# Antibody variants against bacterial small ribosomal subunit protein bS16

Target sequence: MVKIRLRRVGARNKPMYRVVVADARSPRDGAFIEVIGHYNPLTEPATFAIDEEKALKWLSRGAKPTNTALSLLTKAGIMEKLESVSAGKVRAAKSEKVTTTTESKSTTEESSQ

Starting heavy (HC) and light (LC) variable domains, each numbered sequentially: VH: QVQLQESGPGLVKPSETLSLTCTVSGFSIRGKLLHWVRQAPGKGLEWLGVILDRIYENYNTPFTSRLTISVDTSKNQFSLKLSSVTAADTAVYYCARIDPEEEEHWGQGTLVTVSS VL: EIVLTQSPDFQSVTPKEKVTITCRASQSVDALLHWYQQKPDQSPKLLIKHASKLVSGIPSRFSGSGSGTDFTLTINSLEAEDAATYYCQQGIGDEITFGQGTKLEIK

This is the structural model for those sequences.
């Protein structure tokens, strides 16, 4: 399982984060697959940026965001865009399954990618 | 202006399904992170899950087999269904908008008692 | 699962005194730790987010500090209206968790 989560960077008194894609079994501050953004919660307002193309790629492949990562993806408008893209792909890609975050009781992945 | 209001039966029999609706006014639930939290009498807060439109949902691990959260954007409502309830599910149930980068809003809570 | 353990569970306090409540996480939550106040028969109210960031409209007698696993909520000069139960909450993991609560009563 692949996750989108925060990875601490900066000093102990300066909590800054990268938004990363990582294997769920990796330690939070361990190995990761790809950086997709950054986040500073202490500015007012909080500052962040997320690479939309990278985020949509991994989300459509079934990456599951952690709670705070989900908040950032939502605020960046990426989750709204994912809903649009997933609906379009489902109509167009009959032989290829698109993995999305579950609607009701659907899993985040089907049997193919 | 912003209001979240829980509604549903206050009494549910063991083994049945607890069903609650949160009616939201003052903002559109579309594109918002919406949560259910419960509190057993005299106990602490227990997060149940989150939903975002029809694209994302996540549940507290002990509840994954019994809990469904759903949205009805046209009514500006979201709902909770908890199946196979026992007396341990007796609690005040809150709906809430919880988001570390947005203002938080909570419903006033509704007590659901599981009893024969 | 990230467990948050608060201390004390209960404290009876005199108005105008300084009150300190602690929250310890079973693993680091970095600075993604939030504090809530719940008065009797009311819903929870967010006081402090990101360990130390005071929410707009919350009195300045409330402050928070900490990072990693150890966090503190401080009420610098207690008011009678501060009689409530206080919860810490973490948001770094997949799932939200709350501390067990600290109940403050006023003498």
């Amino acid at each position: 399982m692949v996750k989108i989560r925060l990875r601490r960077v900066g000093a102990r008194n300066k909590p800054m984060y990268r938004v990363v894609v990582a294997d769920a079994r990796s330690p939070r501050d361990g190995a990761f697959i790809e950086v997709i953004g950054h986040y500073n919660p202490l500015t007012e307002p909080a500052t962040f940026a997320i690479d939309e193309e990278k985020a949509l790629k991994w989300l459509s492949r079934g990456a599951k965001p952690t709670n705070t990562a989900l908040s950032l993806l939502t605020k960046a408008g990426i989750m709204e865009k994912l809903e649009s893209v997933s609906a379009g792909k489902v109509r167009a890609a009959k032989s290829e399954k698109v993995t999305t975050t579950t609607e009701s009781k659907s899993t985040t992945e089907e049997s193919s990618q | 202006q912003v209001q979240l209001q829980e509604s549903g039966p206050g009494l549910v029999k063991p083994s049945e399904t607890l069903s609650l609706t949160c009616t939201v006014s003052g903002f559109s639930i579309r594109g918002k992170l919406l949560h259910w939290v419960r509190q057993a009498p005299g106990k602490g807060l227990e997060w149940l899950g989150v939903i975002l439109d029809r694209i994302y949902e996540n549940y507290n691990t002990p509840f994954t087999s019994r809990l469904t959260i759903s949205v009805d954007t046209s009514k500006n409502q979201f709902s909770l269904k908890l199946s196979s309830v026992t007396a341990a599910d007796t609690a005040v149930y809150y709906c809430a908008r919880i988001d570390p980068e947005e203002e938080e809003h909570w419903g006033q809570g509704t007590l659901v008692t599981v009893s024969s | 699962e990230i467990v948050l353990t608060q201390s004390p569970d209960f404290q009876s306090v005199t108005p105008k005194e300084k009150v300190t409540i602690t929250c310890r996480a079973s693993q680091s939550v970095d600075a993604l730790l939030h504090w809530y106040q719940q008065k009797p028969d009311q819903s929870p109210k967010l006081l402090i987010k990101h360990a130390s960031k005071l929410v707009s409209g919350i009195p300045s007698r409330f402050s928070g500090s900490g990072s990693g696993t150890d966090f503190t909520l401080t009420i610098n000069s207690l008011e009678a209206e501060d009689a409530a139960t206080y919860y810490c909450q973490q948001g770094i993991g997949d799932e939200i968790t709350f501390g067990q609560g600290t109940k403050l009563e006023i003498k």

All structures and binding effects here are predictions from modelled interfaces, not measurements.

## HC glutamate 101 to aspartate

Shortening this CDR-H3 acid has a positive predicted effect, and the variant becomes the baseline. Both acids hydrogen-bond to target Tyr39, but aspartate also touches target Ala46 and turns packing against Lys75 into a salt bridge. HC Asp99 also pairs with that lysine, replacing HC Glu102. The shorter side chain probably places its charge better.

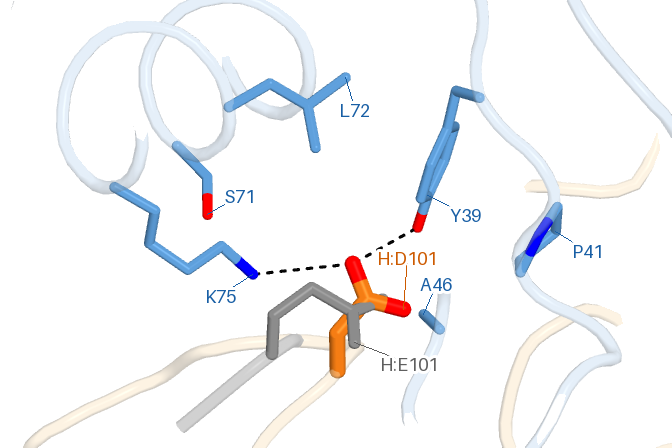
HC glutamate 101 (gray) to aspartate (orange), with target Tyr39, Ala46 and Lys75 (blue). The close-ups each come from a single predicted structure, whose polar contacts are dashed; some don't hold up in repeat predictions, and the text doesn't count them.

## LC aspartate 30 to tryptophan

With tryptophan in CDR-L1, the predicted effect is neutral, so aspartate stays. The ring keeps contact with target Arg8 and Tyr17 and spreads onto Leu6, Arg7, Arg28 and Asp29. Meanwhile, target Thr68 loses packing from LC Leu32 and a backbone hydrogen bond with LC Gly91, which may cancel the gain.

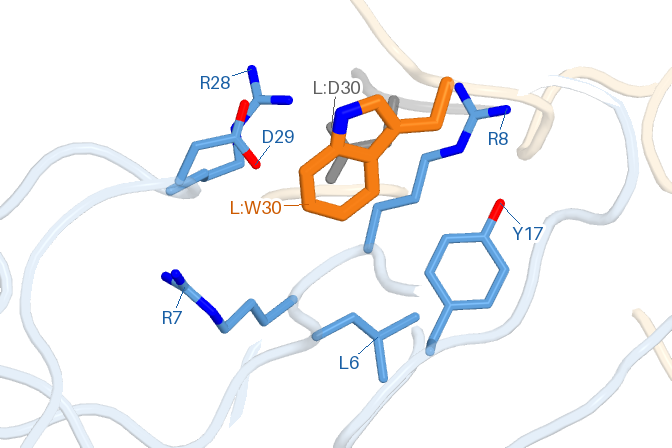
LC aspartate 30 to tryptophan, with target Arg8, Tyr17 and Arg28.

## LC aspartate 94 to valine

This CDR-L3 mutation is predicted to be neutral and is not kept. Valine gives up the salt bridge to target Lys3 but rests against Lys3, Lys64 and Thr66. Broader packing may compensate for the missing charge.

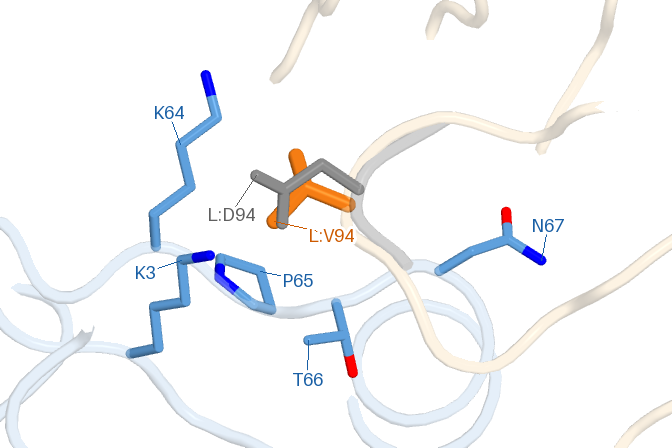
LC aspartate 94 to valine, beside target Lys3, Lys64 and Thr66.

## LC leucine 32 to isoleucine

The predicted effect of this CDR-L1 mutation is positive, and isoleucine joins the baseline. Leucine lies against target Tyr17 and Thr68; isoleucine, in a shifted pose, also reaches Leu6. Branching nearer the backbone may fit this largely hydrophobic patch better.

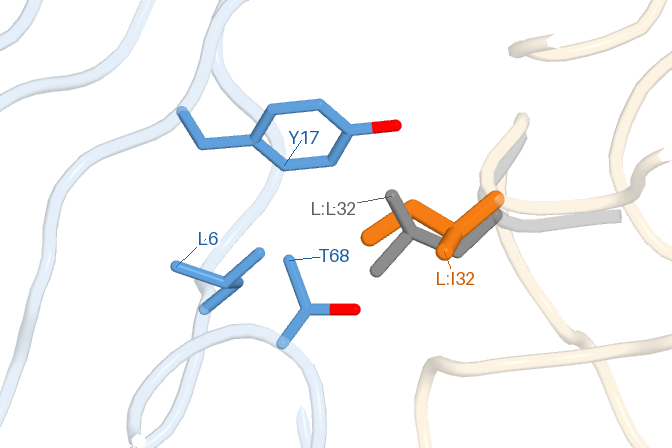
LC leucine 32 to isoleucine, with target Leu6, Tyr17 and Thr68.

## LC lysine 49 to glutamine, histidine 50 to tyrosine and glycine 91 to leucine

Together these have a strongly negative predicted effect, and the baseline stands. Framework position 49 makes no lasting contact either way, and tyrosine in CDR-L2 preserves histidine's contacts with target Tyr39 and Pro41. In CDR-L3, leucine loses glycine's backbone-to-backbone hydrogen bond with target Thr68. The antibody moves, gaining some contacts but separating HC Leu33 from target Thr74. Leucine's bulk is a plausible cause, though it is not tested alone.

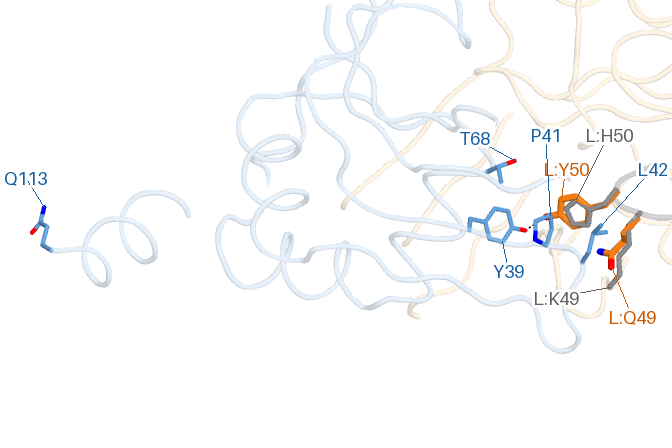
LC histidine 50 to tyrosine and lysine 49 to glutamine, with target Tyr39 and Pro41.

## LC glycine 91 to serine

For serine the predicted effect is neutral, and glycine remains. Serine preserves the backbone bonding to target Thr68, adds a side-chain hydrogen bond to it and touches Asn67. The pose shifts and LC Ile32 leaves Thr68, perhaps offsetting these additions.

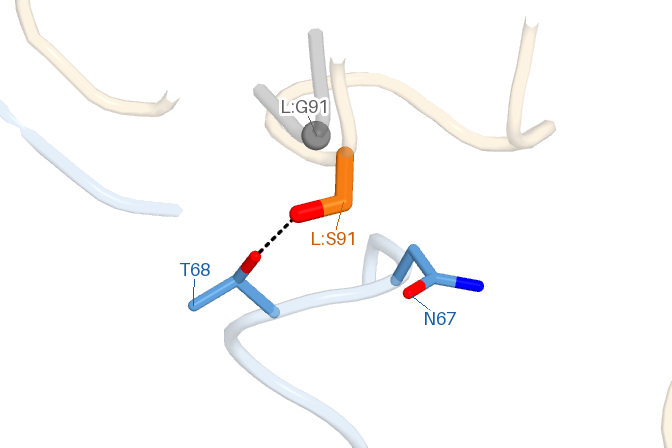
LC glycine 91 to serine, beside target Asn67 and Thr68.

## LC isoleucine 96 to alanine

Trimming this CDR-L3 residue gives a negative predicted effect, so isoleucine stays. Isoleucine sits against target Asn67, whereas alanine only grazes it and the pose changes. The larger side chain probably supports the loop against the target.

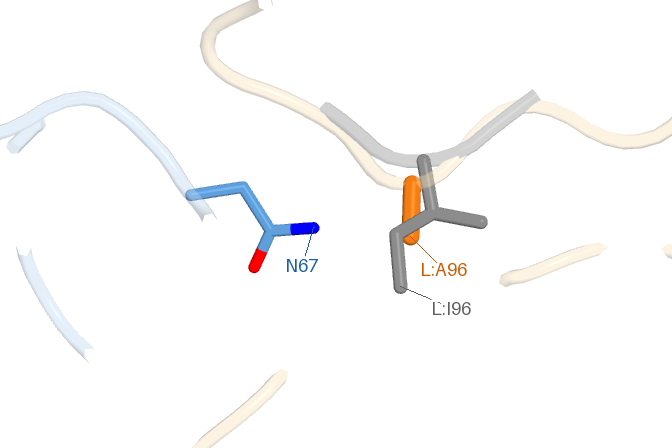
LC isoleucine 96 to alanine, with target Asn67.

## HC aspartate 101 to serine

The predicted effect of serine is negative, and the baseline keeps aspartate. The hydrogen bond to target Tyr39, packing against Ala46 and salt bridge to Lys75 disappear. HC Glu102 takes over from HC Asp99 in pairing with that lysine, apparently without making up the loss.

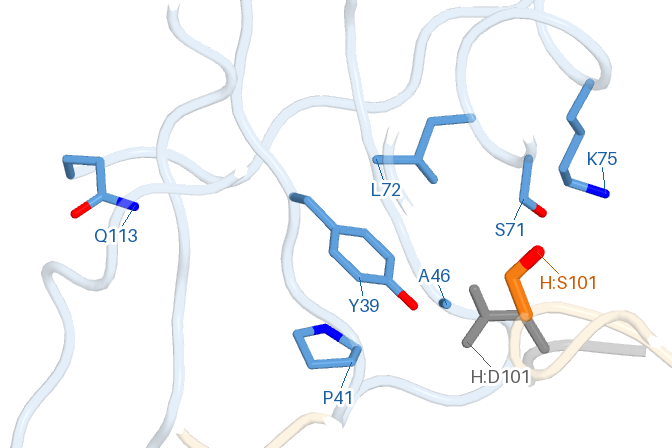
HC aspartate 101 to serine, with target Tyr39, Ser71 and Lys75.

## LC glutamine 27 to histidine, isoleucine 32 to methionine and isoleucine 92 to leucine

This variant is dropped, with a strongly negative predicted effect. In CDR-L1, histidine loses a faint contact with target Arg28, while methionine keeps target Tyr17 but trades Leu6 and Thr68 for Tyr39. Leucine in CDR-L3 still meets Arg28. As the pose shifts, LC Ile96 leaves target Asn67. Disrupted packing may explain the result, but no single mutation can be blamed.

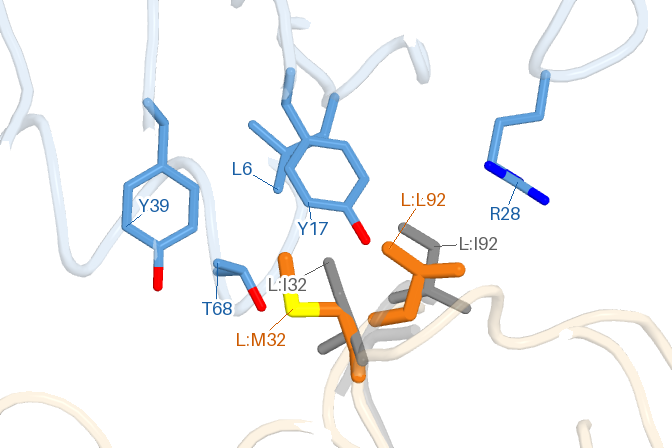
LC isoleucine 32 to methionine and isoleucine 92 to leucine, with target Leu6, Tyr17, Arg28 and Tyr39.

## HC isoleucine 55 to histidine, LC aspartate 30 to glutamine and LC aspartate 94 to leucine

The combined predicted effect is strongly negative, and none is retained. In the baseline, HC Ile55 in CDR-H2 contacts target Met79 and Glu83, LC Asp30 touches target Tyr17, and LC Asp94 forms salt bridges with target Lys3 and Lys64. The variant cannot be placed reliably on the target, so its contacts offer no explanation.

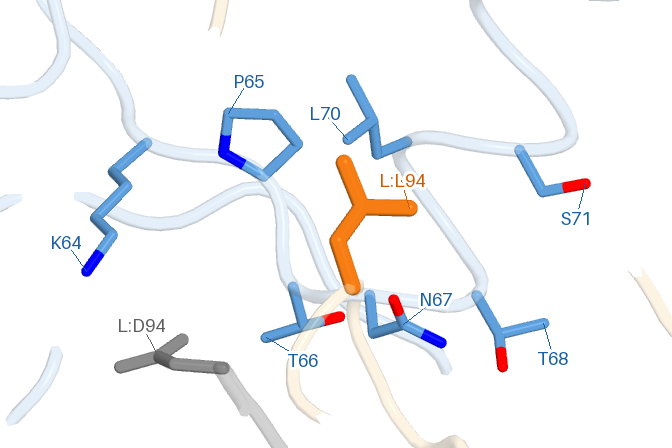
LC aspartate 94 to leucine, overlaid on the baseline pose, with target Lys64, Thr66 and Asn67.

## HC arginine 54 to lysine

Exchanging these basic residues in CDR-H2 is neutral in prediction, leaving the baseline unchanged. Both merely brush target Glu83, suggesting a peripheral position.

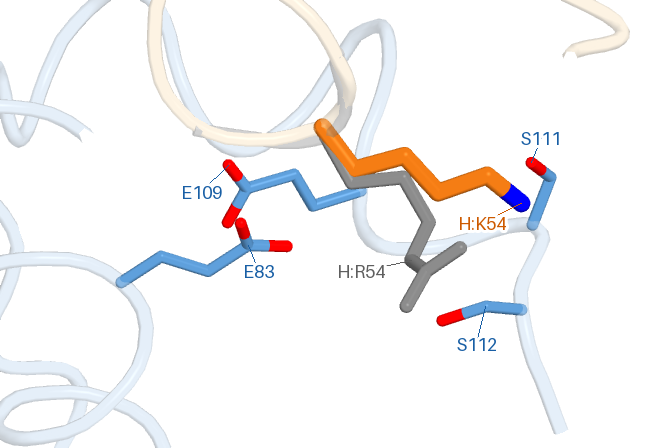
HC arginine 54 to lysine, with target Glu83.

## LC isoleucine 32 to leucine, isoleucine 92 to aspartate and aspartate 94 to glutamate

A positive predicted effect carries all three mutations into the baseline. LC Asp92 adds a salt bridge to target Arg28, where isoleucine offers only packing. LC Glu94 keeps the bridge to target Lys3 but now just rests against Lys64. The restored LC Leu32 touches target Leu6 and Tyr17, without Thr68. In the shifted pose, LC Asp30 gains a salt bridge to target Arg8 and a hydrogen bond to Tyr17. Better charge pairing is a likely explanation, though the credit belongs to the combination.

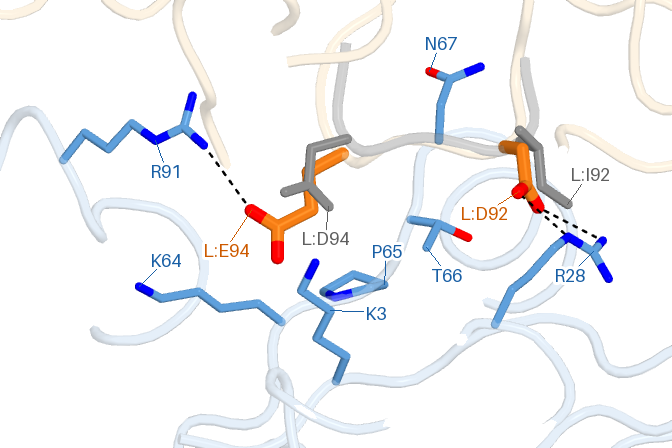
LC aspartate 94 to glutamate and isoleucine 92 to aspartate, with target Lys3, Arg28 and Lys64.

## LC isoleucine 96 to threonine

Threonine has a negative predicted effect and is set aside. A hydrogen bond replaces the packing against target Asn67, and nearby LC backbone groups add more, but the pose shifts and HC Tyr56 leaves target Pro65. Taken with alanine, this suggests that nonpolar bulk matters more here than hydrogen bonding.

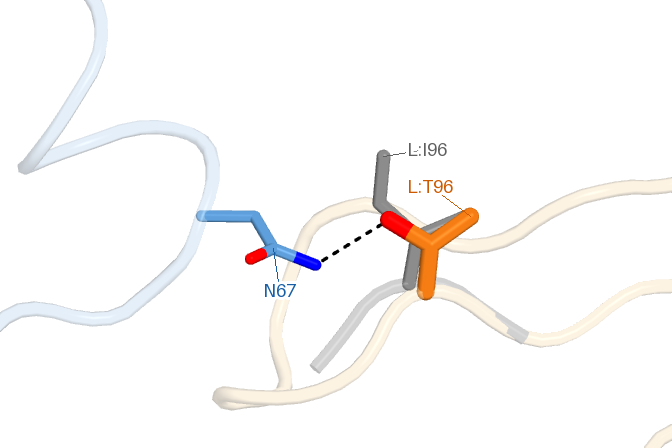
LC isoleucine 96 to threonine, beside target Asn67.

## HC asparagine 58 to tyrosine

The predicted effect at this CDR-H2 position is neutral, so asparagine stays. Although the pose moves, neither side chain engages the target consistently.

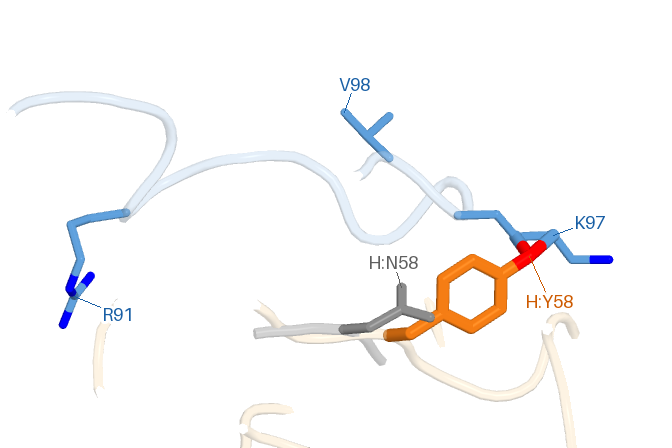
HC asparagine 58 to tyrosine, with target Arg91, Lys97 and Val98.

## HC aspartate 99 to glycine, LC valine 29 to leucine and LC aspartate 92 to glutamate

For this combination the predicted effect is negative, and the baseline holds. Glycine in CDR-H3 loses the hydrogen bond to target Ser71 and the salt bridge to Lys75, and HC Asp101 loses its bridge too. LC Glu92 still pairs with target Arg28, which either residue at LC 29 only skims. The weakened network around Lys75 is a likely cause, but is not isolated.

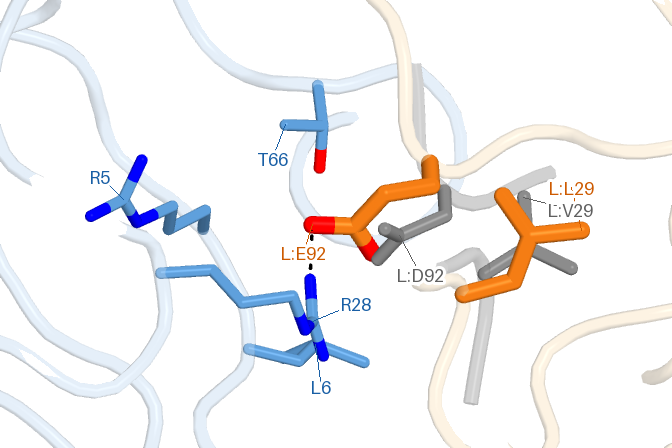
LC aspartate 92 to glutamate and valine 29 to leucine, with target Leu6 and Arg28.

## The highest-ranked design

Final sequence: VH: QVQLQESGPGLVKPSETLSLTCTVSGFSIRGKLLHWVRQAPGKGLEWLGVILDRIYENYNTPFTSRLTISVDTSKNQFSLKLSSVTAADTAVYYCARIDPDEEEHWGQGTLVTVSS VL: EIVLTQSPDFQSVTPKEKVTITCRASQSVDALLHWYQQKPDQSPKLLIKHASKLVSGIPSRFSGSGSGTDFTLTINSLEAEDAATYYCQQGDGEEITFGQGTKLEIK

This design carries HC glutamate 101 to aspartate, LC isoleucine 92 to aspartate and LC aspartate 94 to glutamate. Relative to the start, the predicted effect is strongly positive, and the interface is modelled with confidence.

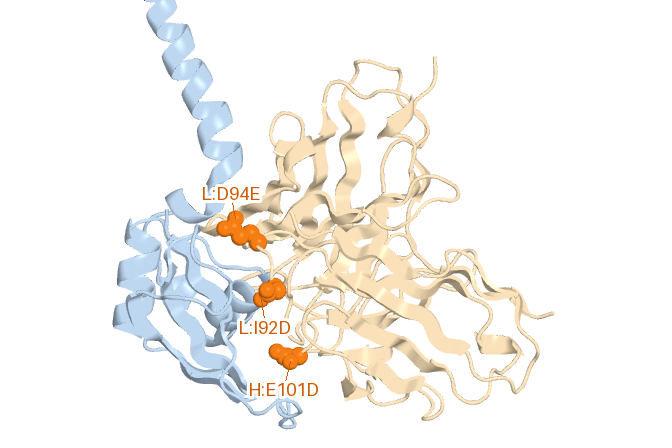
The final complex, with the target pale blue, the antibody pale orange and side chains that differ from the start as orange spheres.

## What bS16 wants from a binder

The predictions favor acids facing the target's basic residues: HC Asp99 and Asp101 at Lys75, and LC Asp30, Asp92 and Glu94 at Arg8, Arg28 and Lys3, respectively. Evidence is clearest for HC Asp101, since it outranks both glutamate and serine; LC 30 and 94 each tolerate a hydrophobic replacement in an earlier baseline.

They also favor branched nonpolar side chains at LC 32, against target Leu6 and Tyr17, and at LC 96, against target Asn67. Glycine or serine at LC 91 preserves backbone bonding to target Thr68. HC Leu33, Leu52, Ile55 and Tyr56 cover target Leu70, Thr74 and Met79 in the model, though none is varied alone.

The predictions argue against shrinking LC Ile96 or removing the acid at HC 101 and, less directly, against losing HC Asp99 or placing bulk at LC 91.